User: The target is a bacterial nuclear transport factor 2 family protein.

Target sequence: MASAVDLWHQCVENASLNPEMMTEDVVFHSPYVYTPIKGKINVSRYLEAAGMVFLNSNFRYIEEIIGDKQACLVFEVTINDLYVNGVDYLIWNDQQKLTEIRVFIRPFEALNEIKKFMVKYL

Starting nanobody, numbered sequentially along the chain: EVQLVESGGGLVQPGGSLRLSCAASGFTVRNKAMAWYRQAPGKGRELVAGILMSGGTFYADSVKGRFTISRDNAKNTLYLQMNSLRPEDTAVYYCAAYTPSGSPDNDLPGYWGQGTLVTVSS

The predicted pose of the binder on its target:
């Protein structure tokens, strides 16, 4: 059984989301708004939009802390000359399916600019 | 303006097959996440199948292995191939599209077709 982290890396590397890597009731906490996004289809749409924003970028993971059923994947990217530093916080179940995803981004200027680009793909 | 027009519904015996079509205008089907929903008499609408811009698909548990969502970009048309039909599949089937008017906090598609009736009975 492939690990949730390995599947996540494959999706990021291939810019291709596999919705079956998530549970039906998965929850996504965006870095932009308080209200969580719920359900496989809506979370998939959001993650796909994020993938389009970072497409053909220098996006990379610089540090990864992997636990039994959760991981923090620290990333860096430059978007329109703005430095972006963030964390993909992943939680999965015994079937290696994601149940919860949280994203944190710094600095504020980068966060605000990425939010604007996300709207184009949502 | 966006329009979605379903066709291909009808009466079919249990175990039979139907292919539903959804002709789209006002947008390109490749550029939107789209879905089929259904509504049985006296029940709410439920998700049947969805397809992301990237081509990733997802299905309700009740139809997995029997139904296939696909799209034909040249004809700007979304399809639902329904095999091994059961009386429980009897419903009005709706084509739906997710659009920018469905902001990040919108859990439902922004555009819907008029629906096509599928009846599965002996």
């Amino acid at each position: 059984m492939a690990s949730a982290v390995d599947l996540w890396h494959q999706c990021v590397e291939n810019a291709s989301l596999n919705p079956e890597m998530m549970t039906e009731d998965v929850v996504f906490h965006s870095p932009y708004v308080y209200t969580p996004i719920k359900g496989k289809i809506n979370v998939s749409r959001y993650l796909e939009a994020a993938g389009m924003v970072f497409l053909n970028s220098n996006f990379r993971y610089i540090e990864e802390i992997i636990g039994d059923k959760q991981a923090c994947l620290v990333f860096e990217v430059t978007i329109n000359d703005l430095y972006v530093n963030g964390v993909d916080y992943l939680i999965w179940n015994d079937q290696q399916k994601l149940t919860e995803i949280r994203v944190f981004i710094r600095p504020f200027e980068a966060l605000n600019e990425i939010k604007k680009f996300m709207v184009k793909y949502l | 303006e966006v329009q979605l027009v379903e066709s291909g519904g009808g009466l079919v015996q249990p175990g039979g097959s139907l292919r539903l079509s959804c002709a789209a205008s006002g947008f390109t089907v490749r550029n939107k996440a789209m879905a089929w929903y259904r509504q049985a008499p006296g029940k709410g609408r439920e998700l049947v199948a969805g397809i992301l811009m990237s081509g990733g698909t997802f299905y309700a548990d009740s139809v997995k292995g029997r139904f296939t969502i696909s799209r034909d970009n040249a004809k700007n048309t979304l399809y639902l191939q329904m095999n091994s039909l059961r009386p429980e599949d009897t419903a009005v089937y709706y084509c739906a599209a997710y659009t920018p008017s469905g902001s990040p906090d919108n859990d439902l598609p922004g555009y819907w077709g008029q629906g096509t009736l599928v009846t599965v009975s002996s």

Advisor: All structures and effects on binding described here are computed predictions, not laboratory measurements.

User: What does Y98W do?

Advisor: Predicted affinity rises, and this mutant becomes the template for further edits. In CDR3, Trp98 lies against the target's Ile41 and Arg45, as Tyr98 does. Its larger ring probably covers their nonpolar parts more fully.

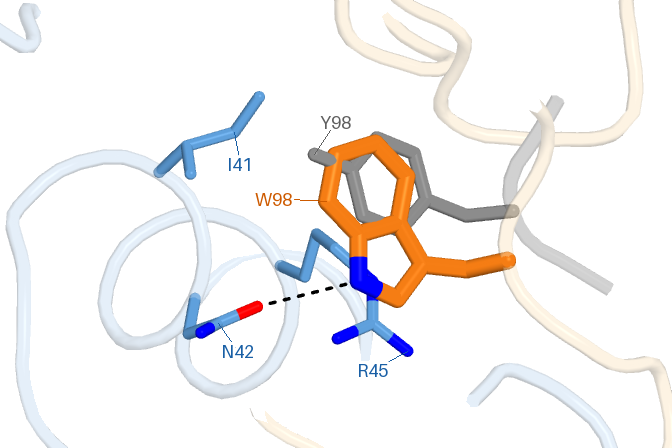
Y98W beside Ile41, Asn42 and Arg45, with the old side chain gray, the new one orange and target residues blue. Each close-up shows one of several predicted models, with close polar atoms joined by dashes; the description keeps to bonds found in a majority of the models.

User: And L52H?

Advisor: The modelled interface deteriorates sharply, so Leu52 stays. This CDR2 leucine rests on the target's Ser44 and Arg45, whereas histidine yields no reliable binding arrangement. A rigid, polar ring may fit poorly against this helix.

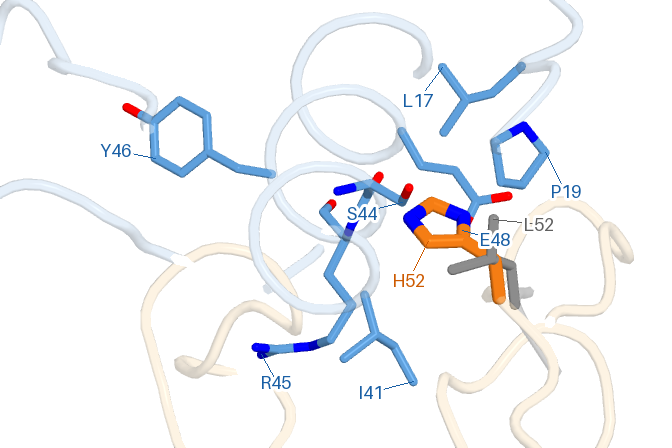
L52H overlaid on the template's pose, near target Ser44, Arg45 and Glu48.

User: What about P104M?

Advisor: Predicted affinity increases, and Met104 joins the template. In CDR3, Pro104 meets only the target's Val33, while methionine also reaches Tyr32, Tyr46, Lys115, Met118, Val119 and Leu122. A long, flexible side chain plausibly suits this largely hydrophobic patch. The binder's Asn106 also gains hydrogen bonds to target Arg45 and the Leu122 backbone.

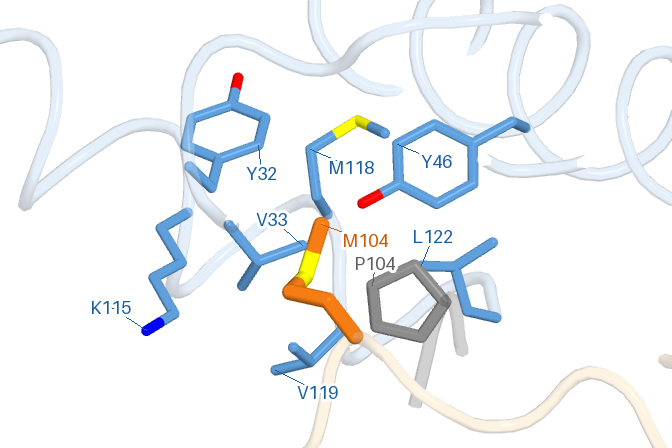
P104M among target Tyr32, Val33, Tyr46, Met118 and Leu122.

User: What happens with W98Y?

Advisor: Predicted affinity falls, and the template keeps Trp98. Tyrosine still touches target Ile41 and Arg45, but the binder's Asn106 loses its hydrogen bonds to target Arg45 and Leu122. Tryptophan may therefore help position the rest of the loop.

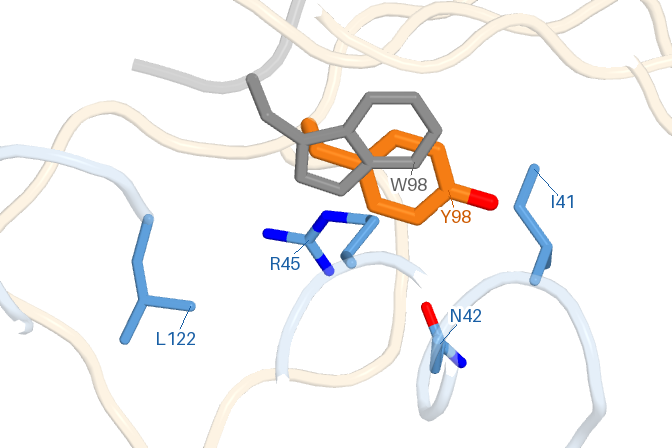
W98Y with target Ile41, Asn42, Arg45 and Leu122.

User: How do L52K and D105E fare together?

Advisor: Predicted affinity decreases steeply, and neither edit is kept. In the template, Leu52 sits against target Ser44, Arg45 and Glu48, while Asp105 in CDR3 just grazes target Val33 and Thr35. The mutant cannot be placed with confidence. Lysine's charge next to Arg45 could be responsible, but the edits are not separated.

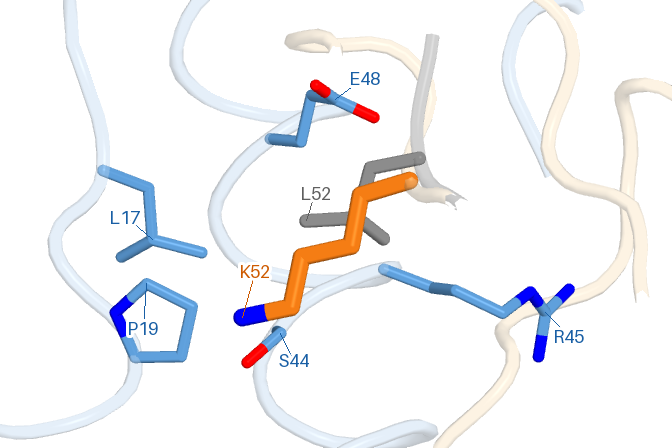
L52K superimposed on the template's pose, beside target Ser44, Arg45 and Glu48.

User: What does D107N change?

Advisor: The modelled interface improves, and Asn107 is carried forward. This CDR3 position keeps its backbone hydrogen bond to target Asn42, and now also contacts Ile37 and hydrogen-bonds to the backbone of Pro36 and Lys38. Unlike aspartate, an amide can donate hydrogen bonds, which probably suits the carbonyls of this target loop.

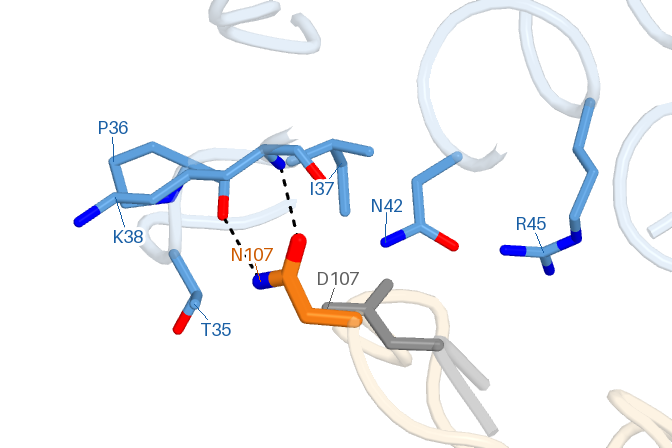
D107N alongside target Pro36, Ile37, Lys38 and Asn42.

User: And W98Y on this template?

Advisor: Predicted affinity falls again, so Trp98 remains. Here tryptophan touches target Ile41 and Arg45 and hydrogen-bonds to Asn42, while tyrosine retains only the Arg45 contact. The binder's Met53 also parts from target Tyr121, and its Asn106 loses a hydrogen bond to Arg45.

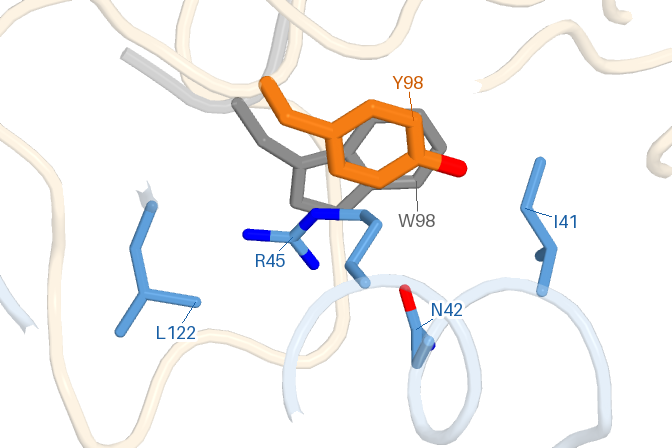
W98Y near target Ile41, Asn42 and Arg45.

User: What is the effect of S54R?

Advisor: Predicted affinity is about the same, and the template retains Ser54. This CDR2 serine hydrogen-bonds to target Glu48. Arginine bonds to Glu48 through its own backbone, lies against target Glu48 and Met52, and hydrogen-bonds to the target's Ala15 backbone. The extra contacts bring no evident benefit, perhaps because ordering such a flexible side chain has a cost.

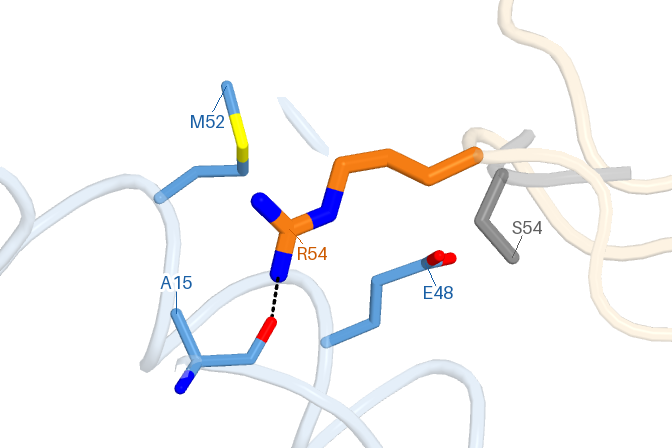
S54R with target Ala15, Glu48 and Met52.

User: How about N107P?

Advisor: The modelled interface deteriorates, and Asn107 stays. Proline preserves the backbone hydrogen bond to target Asn42 but gives up the bonds to Pro36 and Lys38 and the contact with Ile37. That again suggests the side-chain amide matters.

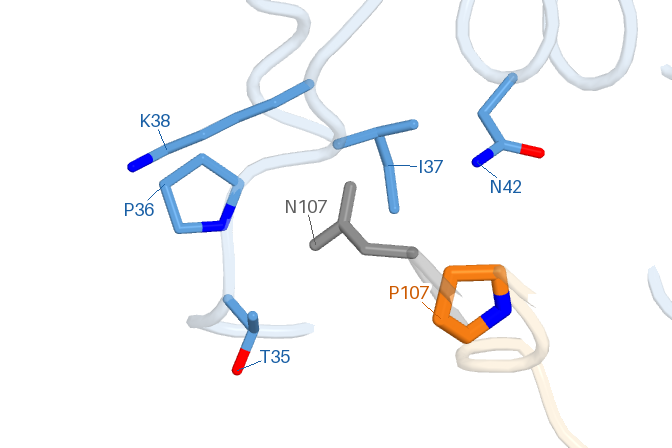
N107P beside target Pro36, Ile37, Lys38 and Asn42.

User: And S54P?

Advisor: Predicted affinity falls sharply, leaving the template as it is. Ser54 hydrogen-bonds to target Glu48, but the proline mutant has no dependable docked position. Since arginine is tolerated, the likely trouble is proline's missing backbone NH or its restriction of the loop's shape.

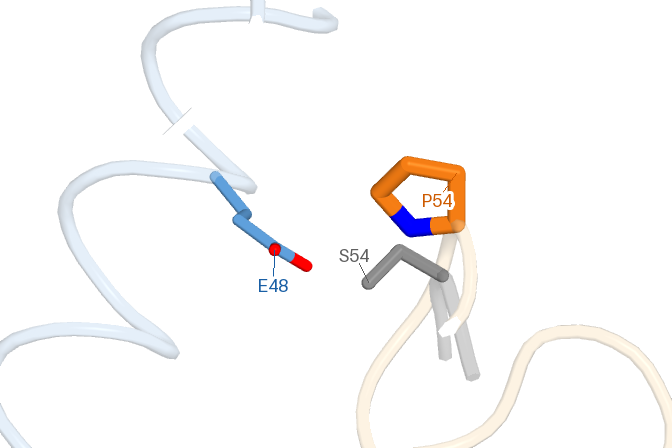
S54P next to target Glu48.

User: What comes of combining K32W and L52D?

Advisor: The modelled interface deteriorates severely, and both edits are dropped. The template's Lys32, in CDR1, touches target Leu122, and its Leu52 covers target Ser44, Arg45 and Glu48. No convincing complex emerges for the mutant. Aspartate may be repelled by Glu48, though the bulky tryptophan could also contribute.

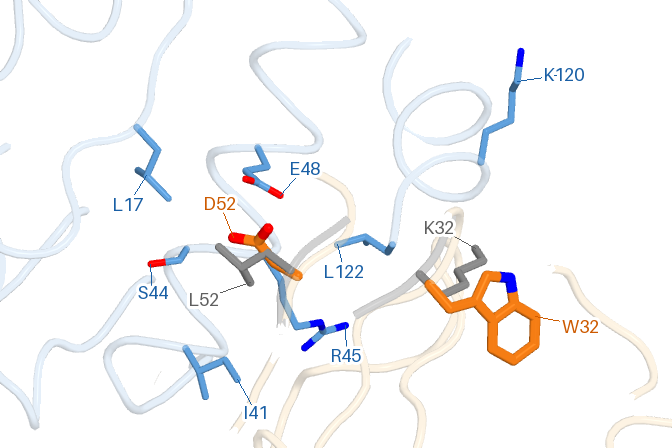
L52D and K32W overlaid on the template's pose, with target Ser44, Arg45, Glu48 and Leu122.

User: What about L52Q with F58T?

Advisor: Predicted affinity decreases greatly, so the template is unchanged. Gln52 still meets target Ser44 and Glu48 but loses Arg45. In CDR2, Thr58 keeps phenylalanine's target partners, Pro19, Lys40, Ile41 and Ser44, with a smaller side chain. The binder's Trp98 loses target Ile41, and its Asp61 approaches the like-charged target Glu20. Reduced hydrophobic coverage is a plausible cause, from either edit or both.

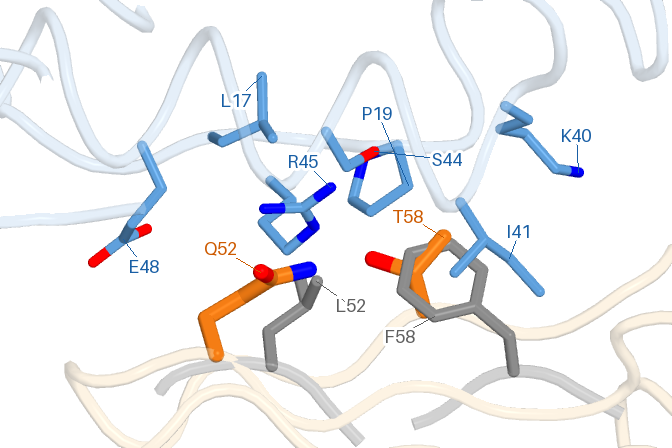
L52Q and F58T among target Pro19, Lys40, Ile41, Ser44, Arg45 and Glu48.

User: What does M104V do?

Advisor: Predicted affinity holds roughly steady, and Met104 is retained. Valine keeps the backbone hydrogen bond to target Tyr46 and still touches Tyr32, Val33, Lys115 and Leu122. It no longer packs against Tyr46, Met118 or Val119, so methionine's full reach seems unnecessary.

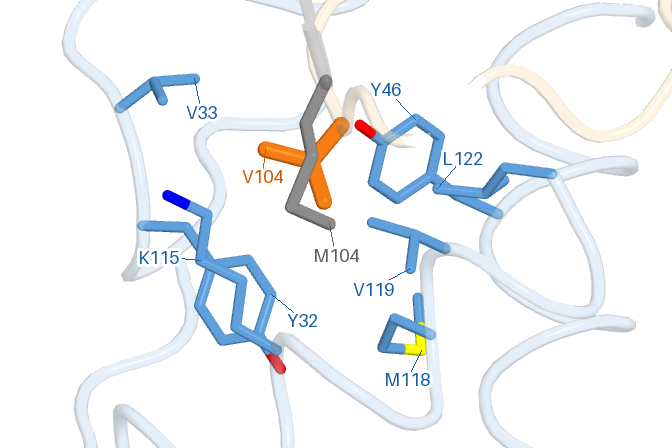
M104V amid target Tyr32, Val33, Tyr46, Lys115 and Leu122.

User: And G56T together with N106P?

Advisor: Predicted affinity rises, and both edits enter the template. In CDR2, Gly56 has no consistent partner, whereas threonine reaches target Pro19. In CDR3, Pro106 trades asparagine's side-chain hydrogen bonds to target Arg45 and Tyr46 for packing against Thr35 and Ile37, keeping the backbone bond to Arg45. Meanwhile, binder Met53 loses target Glu48, and binder Met104 loses target Tyr32 and Val33. New packing or a stiffer loop may outweigh these losses, but neither edit can be credited alone.

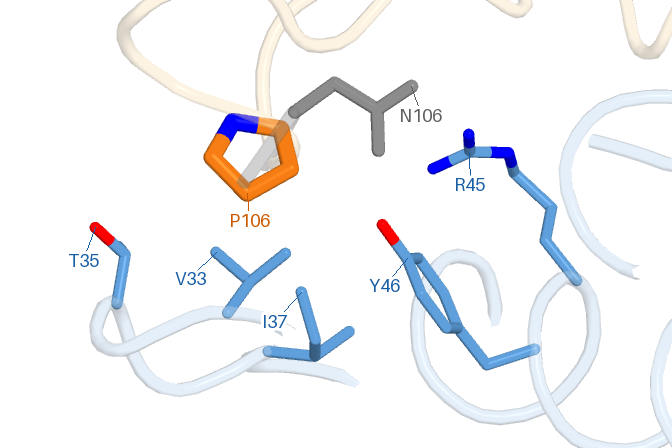
N106P near target Thr35, Ile37, Arg45 and Tyr46.

User: How does L52T with D105E fare?

Advisor: The modelled interface deteriorates, and neither edit is adopted. Thr52 hydrogen-bonds to target Glu48 but lacks leucine's contacts with Ser44 and Arg45. Asp105 only brushes target Thr35, and Glu105 finds no lasting partner. Binder Met53 gains target Glu48 and Met52, while binder Leu47 and Pro100 lose target Ile41 and Val119, respectively. Lost packing at position 52 is a likely cause, though D105E may share the blame.

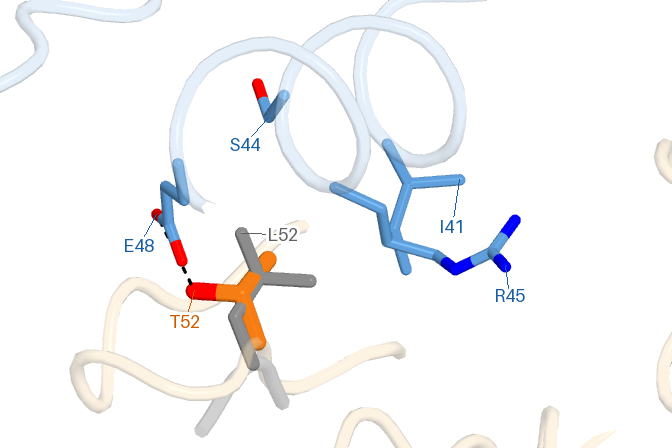
L52T with target Ile41, Ser44, Arg45 and Glu48.

User: Which design ranks best overall?

Advisor: It is the template carrying G56T, Y98W, P104M, N106P and D107N. Its predicted affinity is far above that of the starting nanobody, and its interface is modelled with moderate confidence.

Final sequence: EVQLVESGGGLVQPGGSLRLSCAASGFTVRNKAMAWYRQAPGKGRELVAGILMSGTTFYADSVKGRFTISRDNAKNTLYLQMNSLRPEDTAVYYCAAWTPSGSMDPNLPGYWGQGTLVTVSS

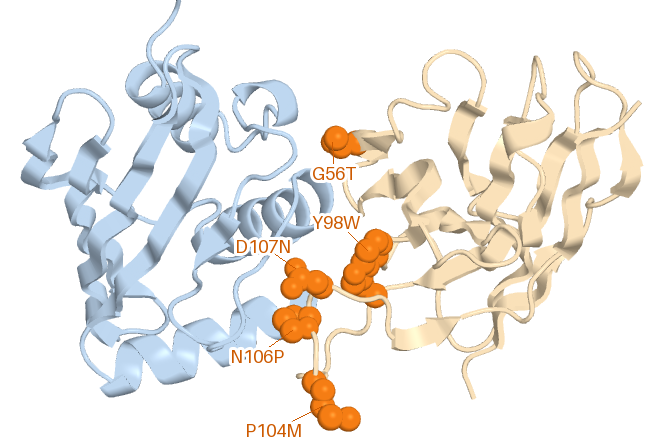
The whole final complex, with the target pale blue, the binder pale orange and side chains that differ from the start as orange spheres.

User: What does this target want from a binder?

Advisor: The predictions favor hydrophobic coverage of the target helix bearing Ile41, Ser44, Arg45 and Glu48. On the binder, that means tryptophan over tyrosine at 98 and leucine at 52, with Phe58 alongside, although its role is not isolated. They also favor the amide of Asn107 facing the target backbone at Pro36 and Lys38. At binder position 104, methionine beats proline and valine does about as well as methionine, though Met104 is not a prominent contact in the final model. Thr56 and Pro106 are favored as a pair.

The predictions argue against proline at binder positions 54 and 107, aspartate at 107, and polar or charged replacements for Leu52. Every mutant that replaces this leucine lowers predicted affinity, although only histidine is examined on its own.